Student: The target is a MaoC-like domain-containing protein from Solirubrobacterales: MAHGPGRPGMTDRRFPGISDVVTQESINAYAELSGDYNPLHVDLEIAAASEFGGTIAHGPISFQSLFRSLTEGLDVEALPAGSSVSVTYRAPVRPGDAVTARIVRPADESAADGALAASCVNQDGVTVLSGSVLLPPA

The starting antibody Fv, numbered sequentially along each chain, is: VH: QVQLQQSGPRLVRPSQTLSLTCAISGDSMSESRAADNWIRQSPSRGLEWLGYTTTGNPGNNDYAVSVKSRITVNPDTSRNQFTLQLNSVTPEDTALYYCARYIVDDFRDYWGQGTLVTVSS VL: QSALTQPASVSGSPGQSITISCTGTSSDVINISLVSWYQQHPDKAPKVLLYYVNKGHSGVSSRFSGSKSGNTASLTISGLQAEDQADYHCSSFGRTNQRVFGGGTKLTVL

Tutor: All structures and effects on binding here come from computation, not measurement.

Student: What does heavy-chain R33Y do?

Tutor: The modelled interface deteriorates. Arg33, in CDR-H1, lies against target Ala49 and Ser50, and the mutant cannot be placed reliably. A rigid ring may fit there less well than a flexible side chain.

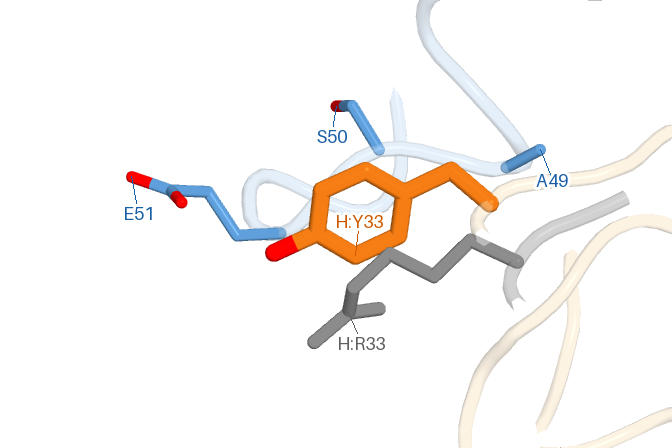
Heavy-chain R33Y on the parent's pose, with the old side chain gray, the new one orange, and target Ala49, Ser50 and Glu51 blue. Throughout, dashed lines are the polar contacts of just the one model drawn; the text counts only contacts that most of the models share.

Student: And heavy-chain V104K with light-chain I30L?

Tutor: The modelled interface improves greatly, and this becomes the parent sequence. In CDR-H3, Val104 only grazes target Ile46 and Ala49, whereas Lys104 packs against Ala49 and Ser50. In CDR-L1, Leu30 reaches target Asn28, where Ile30 has no lasting contact. Heavy-chain Asn37 and Tyr52 gain hydrogen bonds to target Glu45 and the Leu44 backbone, respectively, though some other contacts go. Better reach may help, but neither mutation can be credited alone.

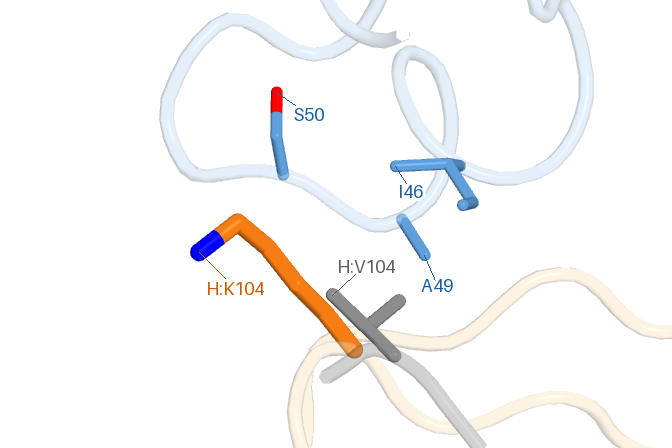
Heavy-chain V104K beside target Ile46, Ala49 and Ser50.

Student: What about heavy-chain Y52A with light-chain R95S?

Tutor: The modelled interface deteriorates sharply, leaving no dependable pose. Tyr52, in CDR-H2, rests on target Leu44 and Ala48 and hydrogen-bonds to the Leu44 backbone, while Arg95, in CDR-L3, merely brushes target Asn28. Losing the tyrosine seems the likelier cause, though the pair leaves that open.

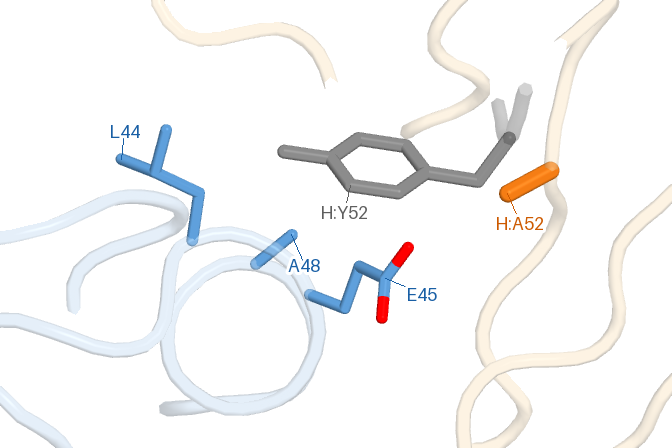
Heavy-chain Y52A beside target Leu44, Glu45 and Ala48.

Student: How does light-chain L30W fare?

Tutor: It makes the modelled interface deteriorate. Tryptophan keeps leucine's contact with target Asn28 and adds Tyr37 and Val42, but heavy-chain Asn37 and Tyr52 lose their hydrogen bonds. The bulky ring may shift the target at the heavy chain's expense.

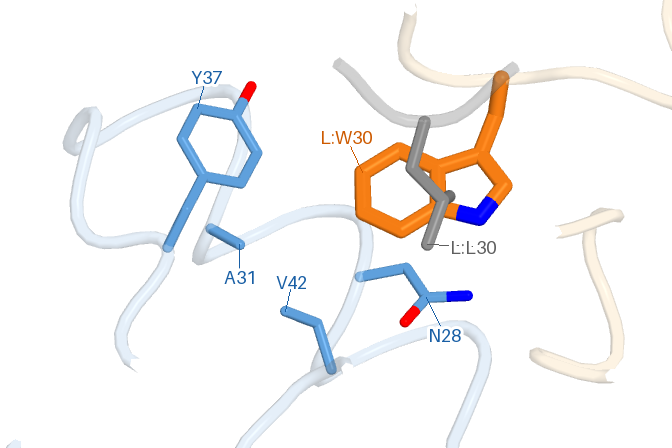
Light-chain L30W among target Asn28, Ala31, Tyr37 and Val42.

Student: And light-chain N31S with N97G?

Tutor: A large deterioration of the modelled interface follows. Asn97, in CDR-L3, packs against target Gln24 and Leu44 and hydrogen-bonds to Asn28 and the Val42 backbone; glycine only skims Leu44. In CDR-L1, Ser31 lacks Asn31's steady contact with target Tyr37. Either loss could contribute.

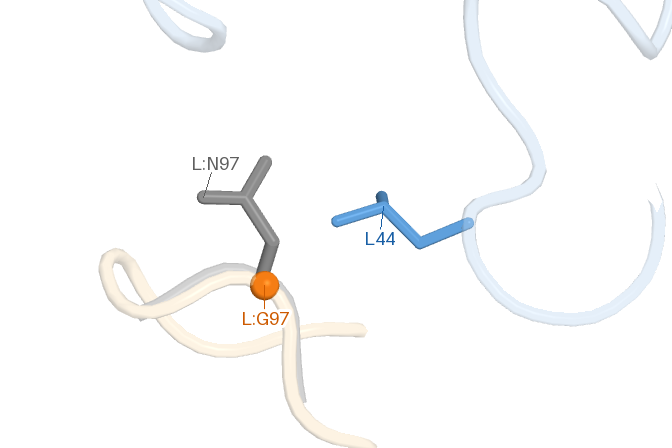
Light-chain N97G near target Leu44, with the parent laid onto the mutant's pose.

Student: What if light-chain N97G comes with L30G?

Tutor: The modelled interface again deteriorates severely, with no trustworthy placement. The glycines remove side chains that meet target Asn28, and may also loosen their loops.

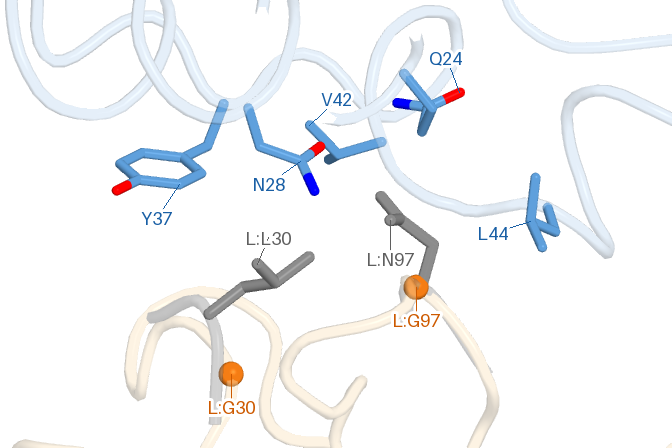
Light-chain N97G and L30G on the parent's pose, near target Gln24, Asn28, Tyr37, Val42 and Leu44.

Student: How about light-chain L30I with F93S?

Tutor: This mutant's modelled interface deteriorates greatly, and its pose is uncertain. In the parent sequence, Leu30 touches target Asn28, and Phe93, in CDR-L3, lies against target Asp43. Isoleucine may lose the former contact and the small, polar serine may leave a gap, but their effects cannot be separated.

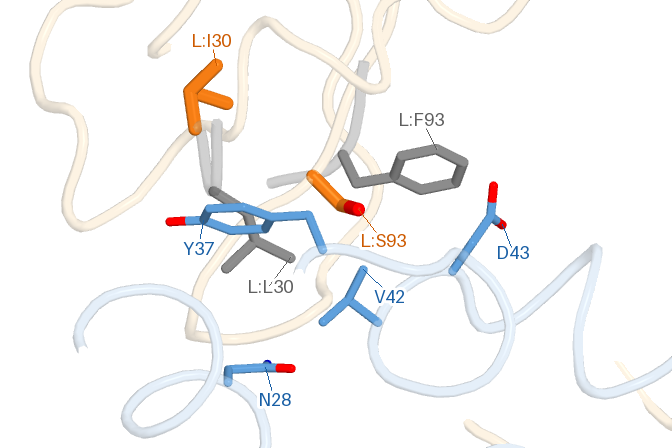
Light-chain L30I and F93S near target Asn28, Tyr37, Val42 and Asp43.

Student: What comes of light-chain S33G with Y52L?

Tutor: The modelled interface deteriorates markedly. This Tyr52, in CDR-L2, contacts target Pro39 and Ile46 and hydrogen-bonds to Asp43. Leucine, shorter and without a hydroxyl, keeps only Pro39. Light-chain position 33 hardly meets target Tyr37 either way, so the contacts point toward Y52L without isolating it.

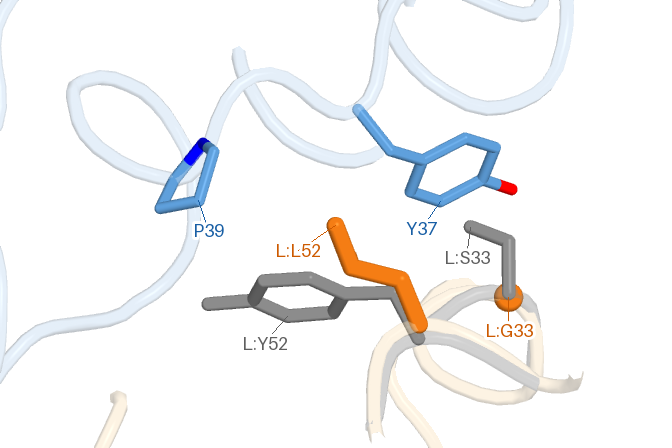
Light-chain Y52L and S33G near target Tyr37 and Pro39, with the parent laid onto the mutant's pose.

Student: And heavy-chain Y52R with T54L?

Tutor: With these CDR-H2 mutations, the modelled interface deteriorates steeply. Arg52 still touches target Leu44 but loses tyrosine's hydrogen bond and its contact with Ala48. Leu54 meets target Ala48 as threonine does. Heavy-chain Asn37 and Asn60 also lose their hydrogen bonds to target Glu45 and the Gly53 backbone, suggesting a wider disturbance.

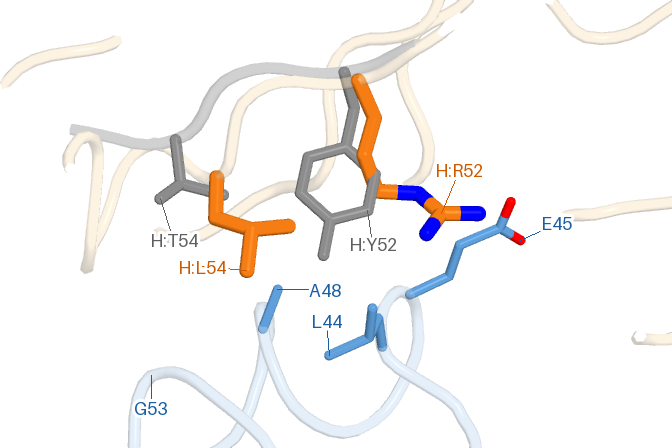
Heavy-chain Y52R and T54L near target Leu44, Glu45, Ala48 and Gly53, with the parent laid onto the mutant's pose.

Student: What does light-chain N31S do alone?

Tutor: The modelled interface is essentially unchanged, and the parent sequence stays. Here serine rests against target Tyr37 as asparagine does. That suggests N97G drives the loss when the two are combined.

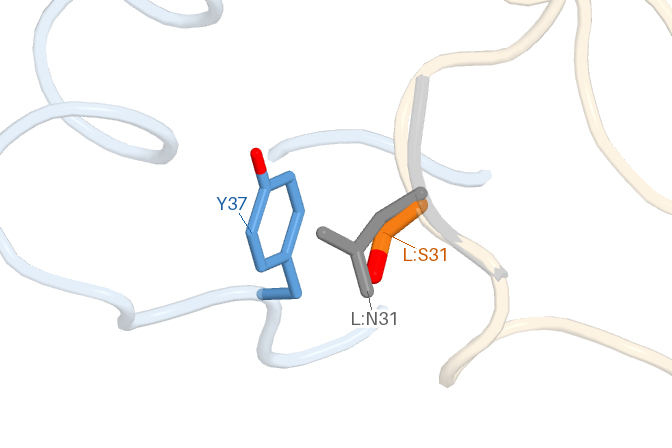
Light-chain N31S beside target Tyr37.

Student: And light-chain F93Y with N97P?

Tutor: The modelled interface deteriorates heavily. Tyr93 adds hydrogen bonds to target Asp43 and the backbone of Leu44 and Glu45. Pro97, however, keeps only the packing against target Gln24 and Leu44, and heavy-chain Asn37 and Tyr52 lose their hydrogen bonds. The new bonds apparently do not make up for the old.

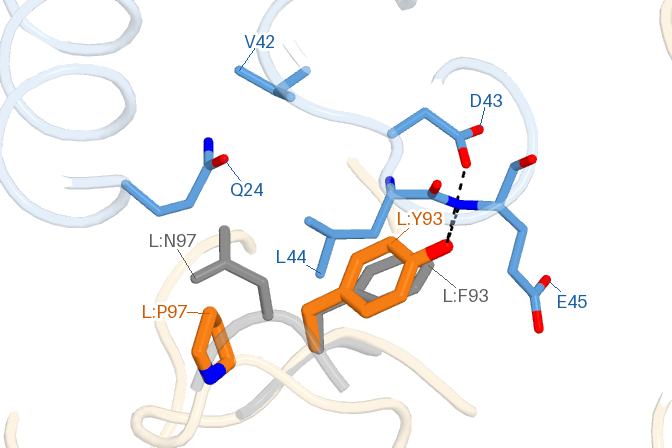
Light-chain N97P and F93Y near target Gln24, Val42, Asp43, Leu44 and Glu45, with the parent laid onto the mutant's pose.

Student: What happens with light-chain N97I?

Tutor: The modelled interface deteriorates greatly, and no reliable pose emerges. Isoleucine is close to asparagine in size, but its side chain cannot hydrogen-bond to target Asn28 or the Val42 backbone, so the amide probably matters.

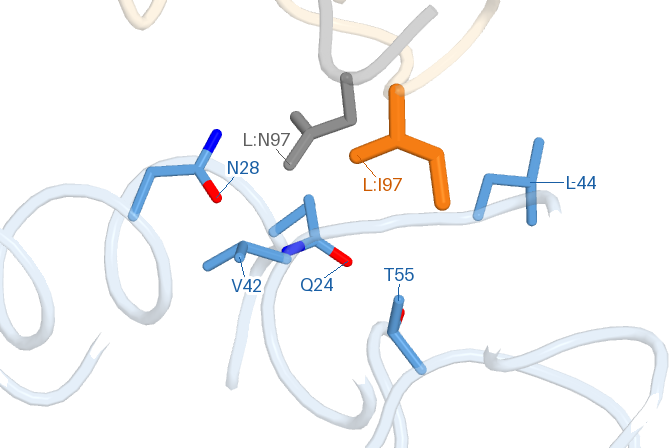
Light-chain N97I among target Gln24, Asn28, Val42, Leu44 and Thr55.

Student: And light-chain F93Y by itself?

Tutor: The added hydroxyl is enough for the modelled interface to deteriorate sharply. Tyr93 keeps the packing against target Asp43 and hydrogen-bonds to it. Yet heavy-chain Asn37 loses its bond to target Glu45, light-chain Asn97 its bond to the target's Val42 backbone, and light-chain Tyr52 its contact with target Ile46. Making room for the hydroxyl may displace these partners.

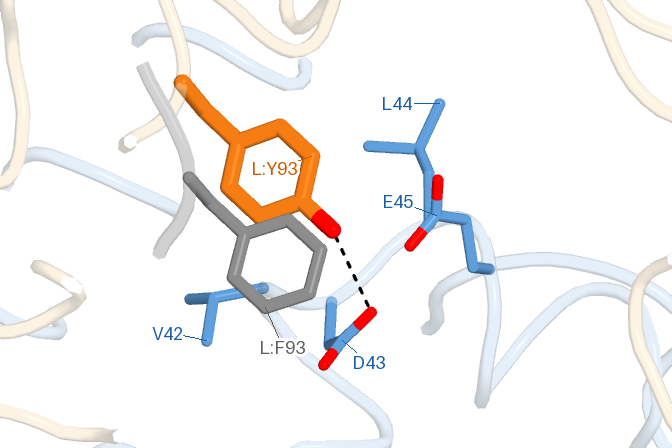
Light-chain F93Y beside target Val42, Asp43, Leu44 and Glu45.

Student: What about light-chain F93I?

Tutor: The modelled interface improves by a wide margin, giving a new parent sequence. Ile93 packs against target Asp43 as phenylalanine does. Meanwhile light-chain Leu30 reaches target Val42, and light-chain Asn97 gains a backbone-to-backbone hydrogen bond with target Leu44, although heavy-chain Tyr102 leaves target Glu45. A more compact hydrophobic side chain may let the light chain settle closer.

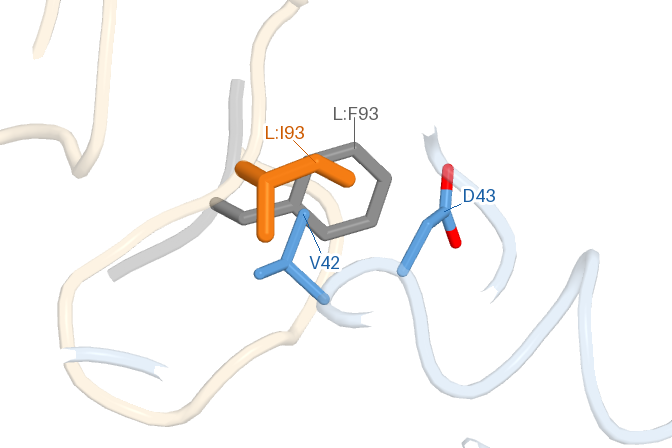
Light-chain F93I beside target Val42 and Asp43.

Student: And heavy-chain N60T with K104N?

Tutor: The modelled interface holds about steady, and neither mutation is kept. In CDR-H2, Thr60 gives up Asn60's hydrogen bond to the target's Gly53 backbone, while Asn104 meets target Ala49 and Ser50 as lysine does. Neither that bond nor lysine's charge appears essential.

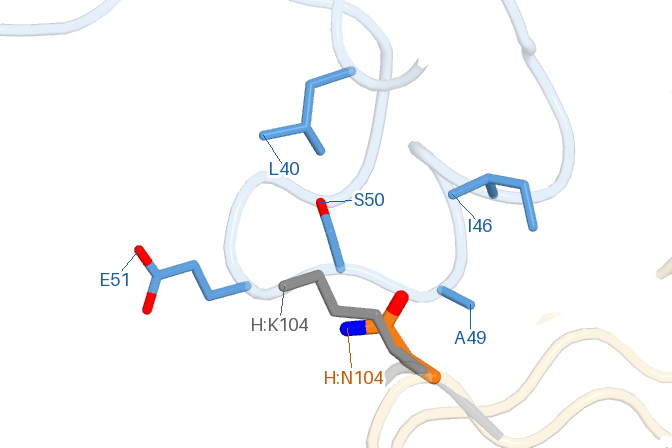
Heavy-chain K104N near target Leu40, Ile46, Ala49, Ser50 and Glu51.

Student: Which sequence ranks best overall?

Tutor: The one carrying heavy-chain V104K and light-chain I30L and F93I, whose confidently modelled interface improves greatly on the start: VH: QVQLQQSGPRLVRPSQTLSLTCAISGDSMSESRAADNWIRQSPSRGLEWLGYTTTGNPGNNDYAVSVKSRITVNPDTSRNQFTLQLNSVTPEDTALYYCARYIKDDFRDYWGQGTLVTVSS VL: QSALTQPASVSGSPGQSITISCTGTSSDVLNISLVSWYQQHPDKAPKVLLYYVNKGHSGVSSRFSGSKSGNTASLTISGLQAEDQADYHCSSIGRTNQRVFGGGTKLTVL

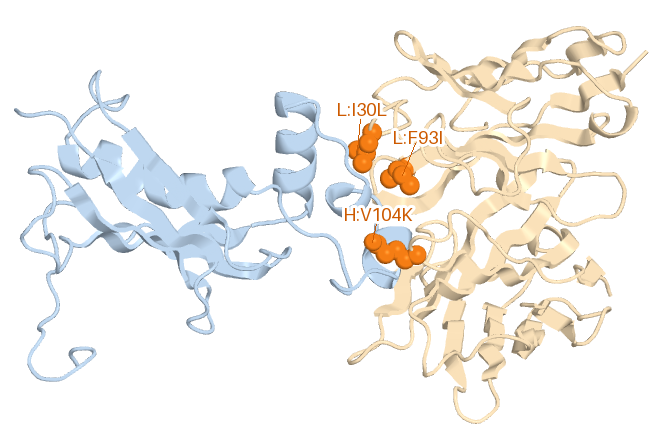
The final complex, with the target pale blue, the binder pale orange and the side chains that differ from the start as orange spheres.

Student: So what does this target want from a binder?

Tutor: The predictions favor a close fit around the largely helical target stretch from Pro39 to Ala49. On the light chain, they favor Asn97 for its hydrogen bonds, Tyr52 for target Pro39, Asp43 and Ile46, and moderately sized aliphatic residues, Leu30 and Ile93. On the heavy chain, they favor Tyr52 against target Leu44 and Ala48 and Arg33 beside target Ser50, with lysine or asparagine apparently acceptable at 104. Target Glu45 is held by heavy-chain Asn37 and a salt bridge from light-chain Arg99, though no mutant tests either.

The predictions disfavor tyrosine at heavy-chain 33 or light-chain 93, tryptophan at light-chain 30, replacing light-chain Asn97, and the paired mutations that remove either Tyr52. Extra local contacts are poor value when they come at the cost of the hydrogen bonds around target Leu44 and Glu45.